# Swapping side chains in a minibinder against a phasin domain protein

A tryptophan, the bulkiest of side chains, stands among the many methionines of this largely helical site. The target is a phasin domain-containing protein from a Gemmatimonadota bacterium, and the binder is a 92-residue minibinder. All structures and effects on binding here are a prediction model's presumably sensible guesses, not measurements.

Target sequence: MMGQGGMGQTMDDAMMHHMGPAMRKVMLYTPQHLLARKDALGLTADQVTGLTRLRDAAKAAEESAENEAQAHMNEGEQAASAPKPDTSALKVHFQAAHNAMWKAHWAMIASAAQARAVLSDAQQVKMQTWADSMQTWMQQHRQMMKPGESH

Starting design: SEEEEEEEIQEELQKLLEEADKEAEENKGDEEDDENFDEMRRFFRIFKPFITSLEDLEFYLYLINSDYPDSKKVQKFVKKLEKIVEKLKKKQ

Here is the predicted structure of the unmutated complex.
Amino acid sequence: MMGQGGMGQTMDDAMMHHMGPAMRKVMLYTPQHLLARKDALGLTADQVTGLTRLRDAAKAAEESAENEAQAHMNEGEQAASAPKPDTSALKVHFQAAHNAMWKAHWAMIASAAQARAVLSDAQQVKMQTWADSMQTWMQQHRQMMKPGESH
Amino acid sequence: SEEEEEEEIQEELQKLLEEADKEAEENKGDEEDDENFDEMRRFFRIFKPFITSLEDLEFYLYLINSDYPDSKKVQKFVKKLEKIVEKLKKKQ
């Protein structure tokens, strides 16, 4: 079935195709996006408190992970610039930077999953209705931006 | 092809991100607008690798436009992103 006899190529292809639509779902339910729609969703005070906690925790985790990634990128660049580069040091720092960048992505993804669970079923229906309205707006936006009609 | 579309999108988005990061460093202004711009840039950086089609890009565009309606810096970024969408559509 798969041409490379393993999970590597298949996982990469599946992640690319599945992650696009899945990431739209993640974007839709980030704590920051849900808080921006507080009035439209009718968020209760307890829900606002919980979503704010999730947003702030995700921001802190993202910032910490990004700082860690940058620090390792700086160390890796310094090691690479040495007259006799130490390839073990290069691998350690660039691998650590990669792992830290993944932590930042995961913090956002996890926060969206947790935020979705804060919503009631009715509020999730409202989010789906809004997502459907986005689709309609995108179709209308595309029509308005066709050549010769862009004014 | 899909691979060409993704590559073109990622190239344009990387240029936009670098430009936005430079603007944030050079153009300090209203504290609230700066915080909104920083939040939007963090959001963009996280989701950028997953924006692989024009539909993904338009979805992202609509979302940040609706979340930051009063942010001057974010709305400027939105306009640049709209131009990228138009450029890529003409290559279709």

Each round is compared with the reference, the best design so far.

## Round 1: R42F+L54E

Binder Arg42, on helix 2, forms salt bridges with target Glu62 and Glu63, while binder Leu54, on helix 3, grazes target Arg142. The pair gives a large predicted loss. Phe42 touches only target Lys59, and Glu54 has no lasting partner. The missing salt bridges are a likely cause.

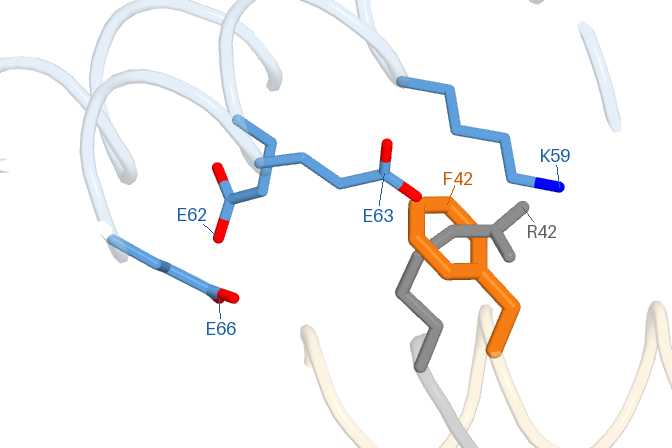
R42F beside target Lys59, Glu62 and Glu63, with the old side chain gray, the new one orange and target residues blue. Only one of the repeated predictions is pictured each time, with dashes for its possible hydrogen bonds; some don't hold up in repeat predictions, and the text doesn't count them.

## Round 2: I46N+D67L

Binder Ile46, on helix 2, rests against target Ala104, His105 and Met108. On helix 3, binder Asp67 hydrogen-bonds to target His33. The swaps are predicted to impair binding severely. The binder can no longer be placed reliably, so contacts offer no explanation, though removing either a nonpolar contact or a hydrogen bond could be costly.

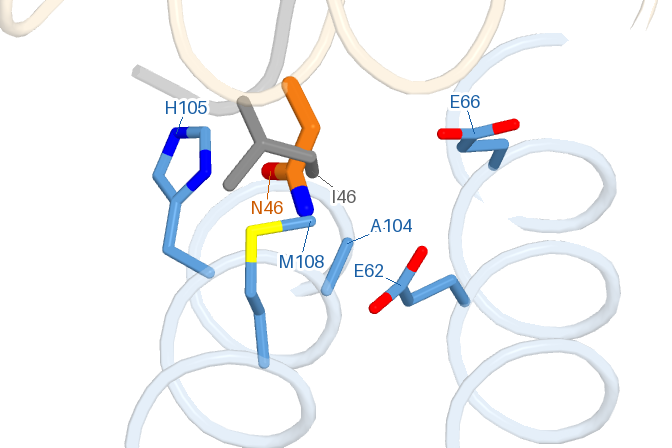
I46N beside target Ala104, His105 and Met108.

## Round 3: R42D+S66N

Binder Arg42 pairs with the two target glutamates, and binder Ser66, on helix 3, brushes target His33 and Trp130. This variant is expected to be a much weaker binder. Asp42 bridges to target Lys59, Asn66 makes no stable contact, and the binder shifts. An acid probably sits poorly beside the glutamates.

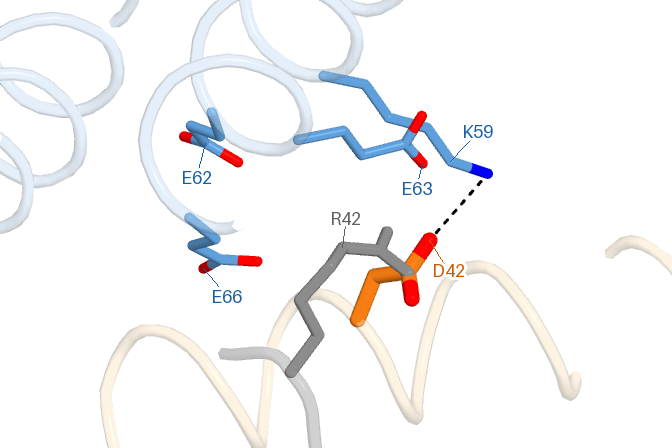
R42D beside target Lys59, Glu62 and Glu63.

## Round 4: D56N+Y68N

Binder Asp56, on helix 3, forms a salt bridge with target Arg24, and binder Tyr68, in a loop, skims target Gln32. The result is a predicted loss. Asn56 keeps only a hydrogen bond to the arginine, and Asn68 has no regular partner. Losing the charge pair may explain the decline.

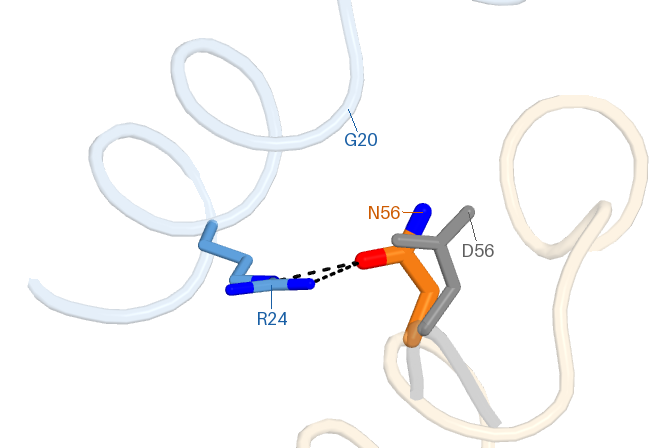
D56N beside target Gly20 and Arg24.

## Round 5: Y62F+L63I

On binder helix 3, Tyr62 lies against target Trp130, Met134 and Trp137, and Leu63 against target Met27 and His33. Together the swaps are predicted to improve binding, and both enter the reference.

Phe62 keeps the same partners, Ile63 adds target Trp130, and binder Tyr60 now reaches target Met27. Shedding a hydroxyl may suit this greasy patch, or isoleucine's branching may fit it better.

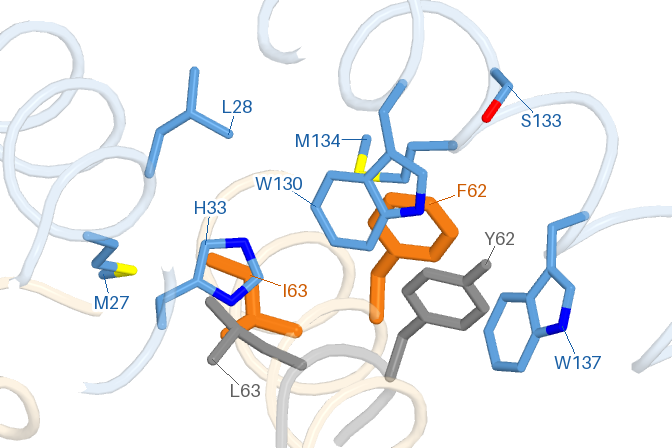
Y62F+L63I among target Met27, His33, Trp130, Met134 and Trp137.

## Round 6: T52Y+E58L+Y60F

Binder Thr52, in a loop, touches target His17. On binder helix 3, Glu58 meets target Met138 and bridges to Arg142, while Tyr60 meets target Met27. Predicted binding is about the same, so the reference stands.

Tyr52 only grazes the target, Leu58 covers target Met138, His141 and Arg142, and Phe60 keeps its methionine. New packing may offset the lost salt bridge.

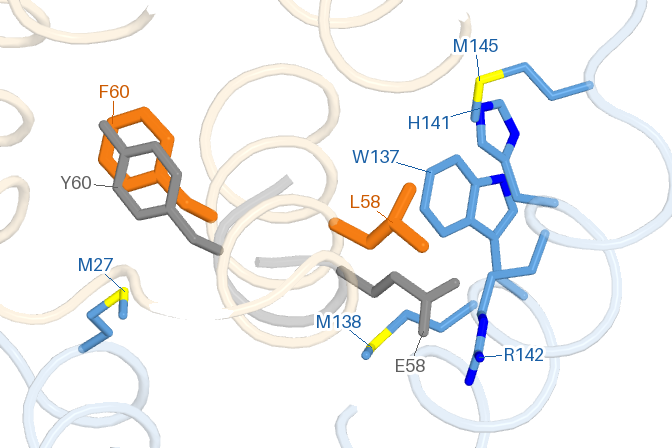
E58L+Y60F beside target Met27, Met138, His141 and Arg142.

## Round 7: F43L+Y60K

In the reference, binder Phe43, on helix 2, contacts target Gln32, and binder Tyr60 contacts target Met27. Replacing both rings brings a predicted gain, and the swaps are kept.

Leu43 and Lys60 retain those partners. Binder Arg42 adds packing against target Glu63, and binder Ile46 trades target Ala104 for Glu66. Slimmer side chains may let helix 2 settle differently, though neither swap is tested alone.

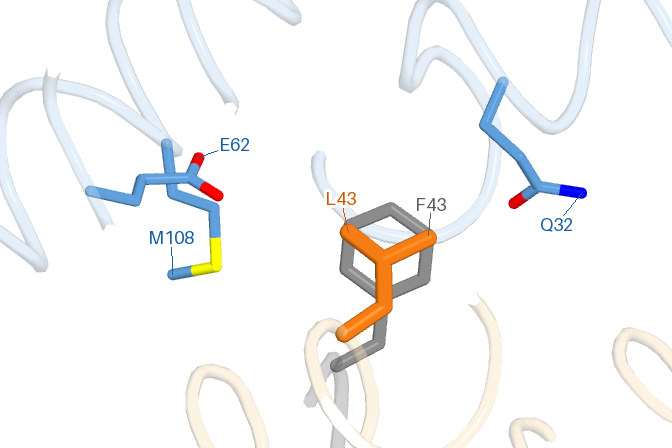
F43L beside target Gln32, Glu62 and Met108.

## Round 8: F47Y+T52G

Binder Phe47, on helix 2, nestles among target Met23, Val26, Met27, Thr30 and Met108, while binder Thr52 brushes target Met16. Binding is expected to change little, and neither swap is kept.

Tyr47 retains only target Met23 and Met27, and Gly52 skims target His17. Fresh contacts elsewhere, such as binder Pro49 on target Met16, may compensate.

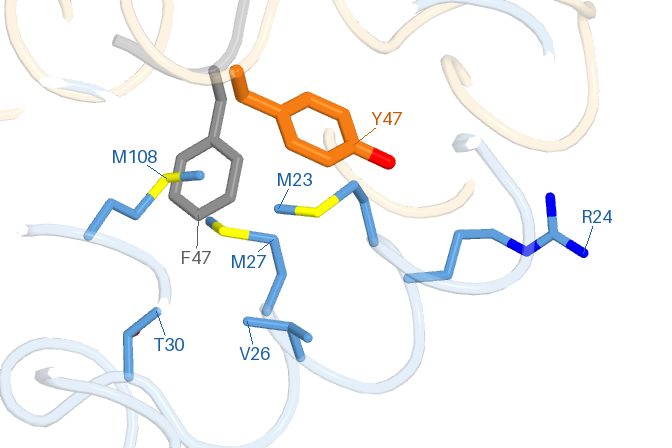
F47Y among target Met23, Val26, Met27, Thr30 and Met108.

## Round 9: V74T+E82L+K83M

Val74, Glu82 and Lys83 lie on binder helix 4, and none touches the target consistently. The variant is expected to be a stronger binder and becomes the reference.

Leu82 reaches target Trp137, Met138 and His141, while Thr74 and Met83 still lack steady partners. Binder Leu61 also meets target Trp137, although binder Glu58 loses its salt bridge. A wider nonpolar interface plausibly explains the gain, but the credit belongs to the set.

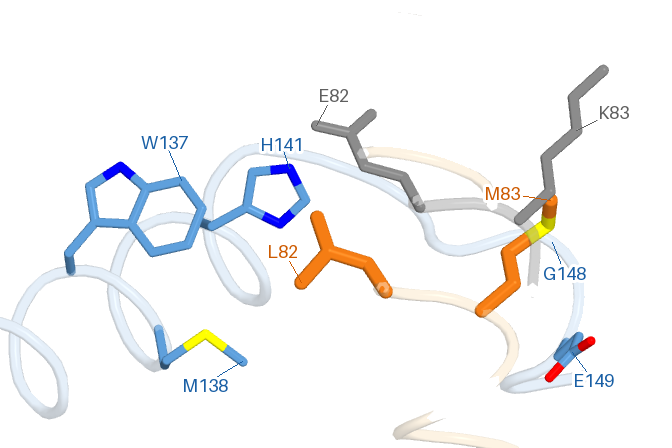
E82L+K83M near target Trp137, Met138 and His141.

## Round 10: I46F+E55D+I63E

Binder Ile46 now contacts target Glu62, Glu66 and Met108. On binder helix 3, Glu55 bridges to target Arg24, and Ile63 touches target Met27, His33 and Trp130. A large predicted loss follows.

Phe46 lies against target Ala104, His105 and Met108, the shorter Asp55 hardly reaches the arginine, and Glu63 keeps only the histidine. Extra bulk, a broken salt bridge and a charge in a nonpolar patch could each contribute.

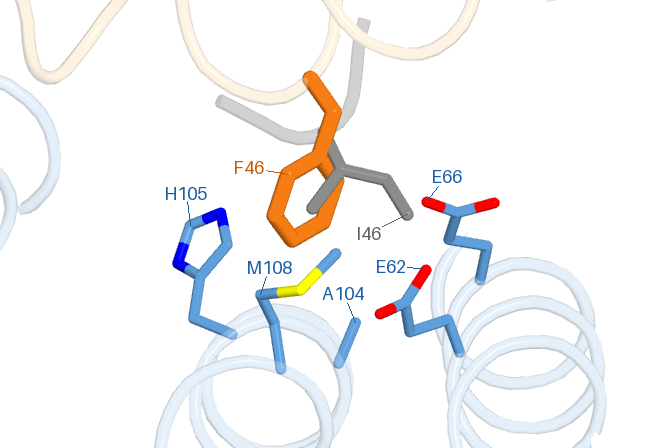
I46F among target Glu62, Glu66, Ala104, His105 and Met108.

## Round 11: R42A+I46M

Binder Arg42 lies along target Lys59 and Glu63 and bridges to target Glu62, which binder Ile46 also touches. These swaps are predicted to impair binding. Ala42 loses contact, while Met46 adds target Ala104 and His105. The extra packing apparently fails to make up for the arginine.

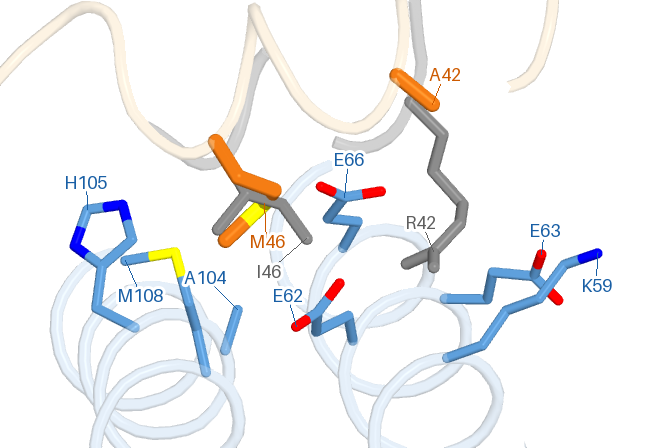
R42A+I46M beside target Lys59, Glu62, His105 and Met108.

## Round 12: E58P+L61I

On binder helix 3, Glu58 rests on target Met134 and Met138, and Leu61 on target Trp137. The predicted loss is large. No trustworthy arrangement of the complex emerges, so there are no contacts to read. Proline lacks a backbone amide hydrogen and may disrupt the helix.

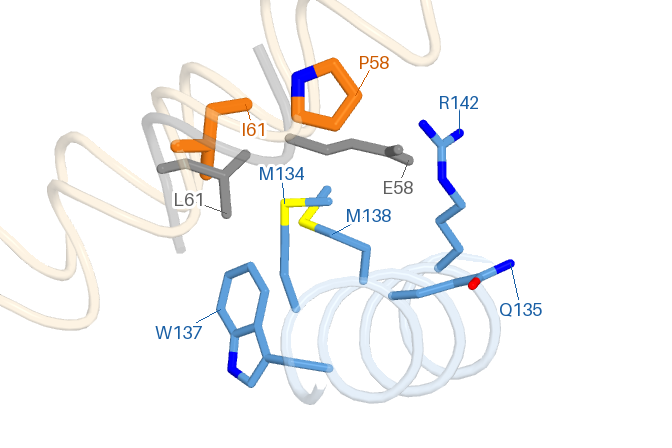
E58P+L61I beside target Met134, Trp137 and Met138.

## Round 13: I63L+N65Q+K83 restored (M83K)

On binder helix 3, Ile63 contacts target Met27, His33 and Trp130, and Asn65 contacts target Trp137. Binder Met83 has no steady partner. A much weaker binder is expected.

Leu63 exchanges target His33 for Met134, Gln65 leaves the tryptophan and skims target Met145, and Lys83 remains unpaired. Two swaps undo parts of earlier gains, so they may matter alongside the lost tryptophan contact.

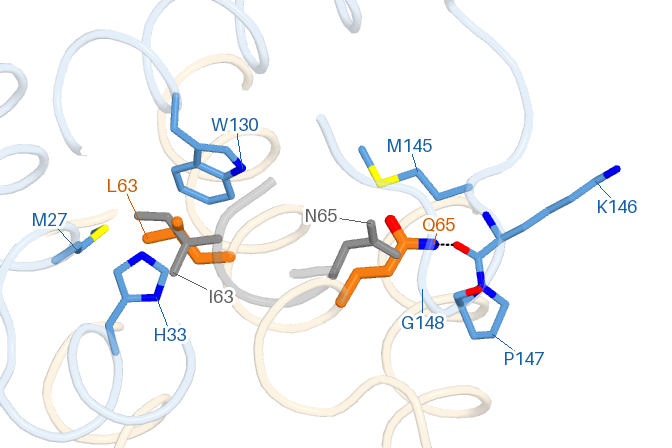
I63L+N65Q near target Met27, His33, Trp130 and Met145.

## Round 14: P49F+E58V+I84M

Binder Pro49, on helix 2, touches target Met16, and binder Glu58 touches target Met134 and Met138. Binder Ile84, on helix 4, makes no lasting contact. The trio is predicted to impair binding greatly.

Phe49 lands on target His98 and Met101, Val58 keeps only target Met138, and Met84 gains nothing. The binder shifts, and its Arg42 loses its salt bridge. The new ring may pull helix 2 out of place.

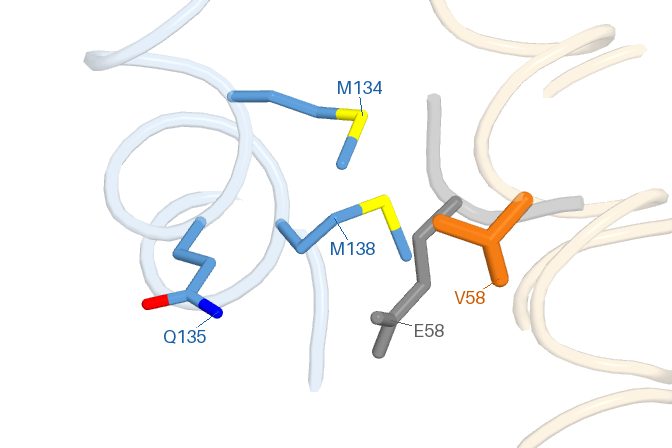
E58V beside target Met134, Gln135 and Met138.

## Round 15: T52V+S66I

Binder Thr52 grazes target Met16 and His17, while binder Ser66 hydrogen-bonds to target Arg37 and touches Trp130. The outcome is a large predicted loss.

Val52 has no stable partner. Ile66 presses against target His33, Arg37 and Trp130 without the hydrogen bond, and binder Ile63 and Leu82 lose their tryptophan contacts. Since S66N also accompanies a large loss, this position may have little spare room.

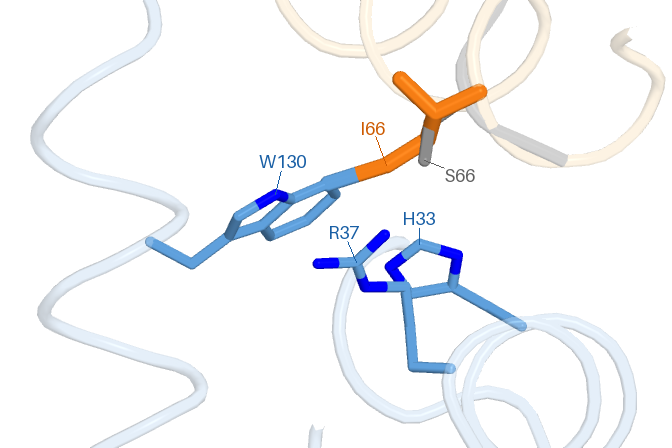
S66I beside target His33, Arg37 and Trp130.

## The final design

The best design comes from round 9 and carries F43L+Y60K+Y62F+L63I+V74T+E82L+K83M. It is expected to be a much stronger binder than the start, and its interface is modelled with confidence.

Final sequence: SEEEEEEEIQEELQKLLEEADKEAEENKGDEEDDENFDEMRRLFRIFKPFITSLEDLEFKLFIINSDYPDSKKTQKFVKKLLMIVEKLKKKQ

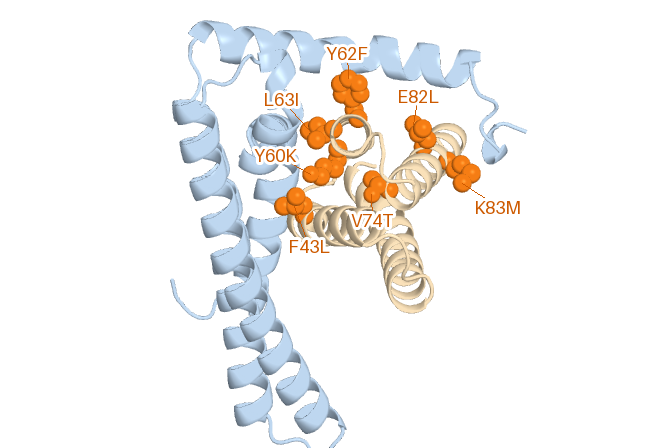
The whole final complex, with the target pale blue, the binder pale orange and side chains that differ from the start as orange spheres.

## What this target wants from a binder

The predictions favor a broad nonpolar face edged with matching charges, although every round combines swaps, so single-position preferences are inferences. On binder helix 2, Ile46, Phe47 and Phe50 cover the patch around target Met23 and Met108. On binder helix 3, Phe59, Phe62 and Ile63 supply rings and a branched chain for target Met27, Trp130 and Met134. Binder Leu61 and Leu82 extend this face over target Trp137, and binder positions 43 and 60 do well with leucine and lysine in place of rings.

At the edge, the predictions favor arginine at binder position 42 for target Glu62, acids at 55 and 56 for target Arg24, a small serine at 66 for target Arg37, and aspartate at 67 for target Gln32 and His33. They argue against removing these polar partners, placing asparagine at binder position 46 or an acid at 63, adding rings at 46 or 49, and putting proline into helix 3.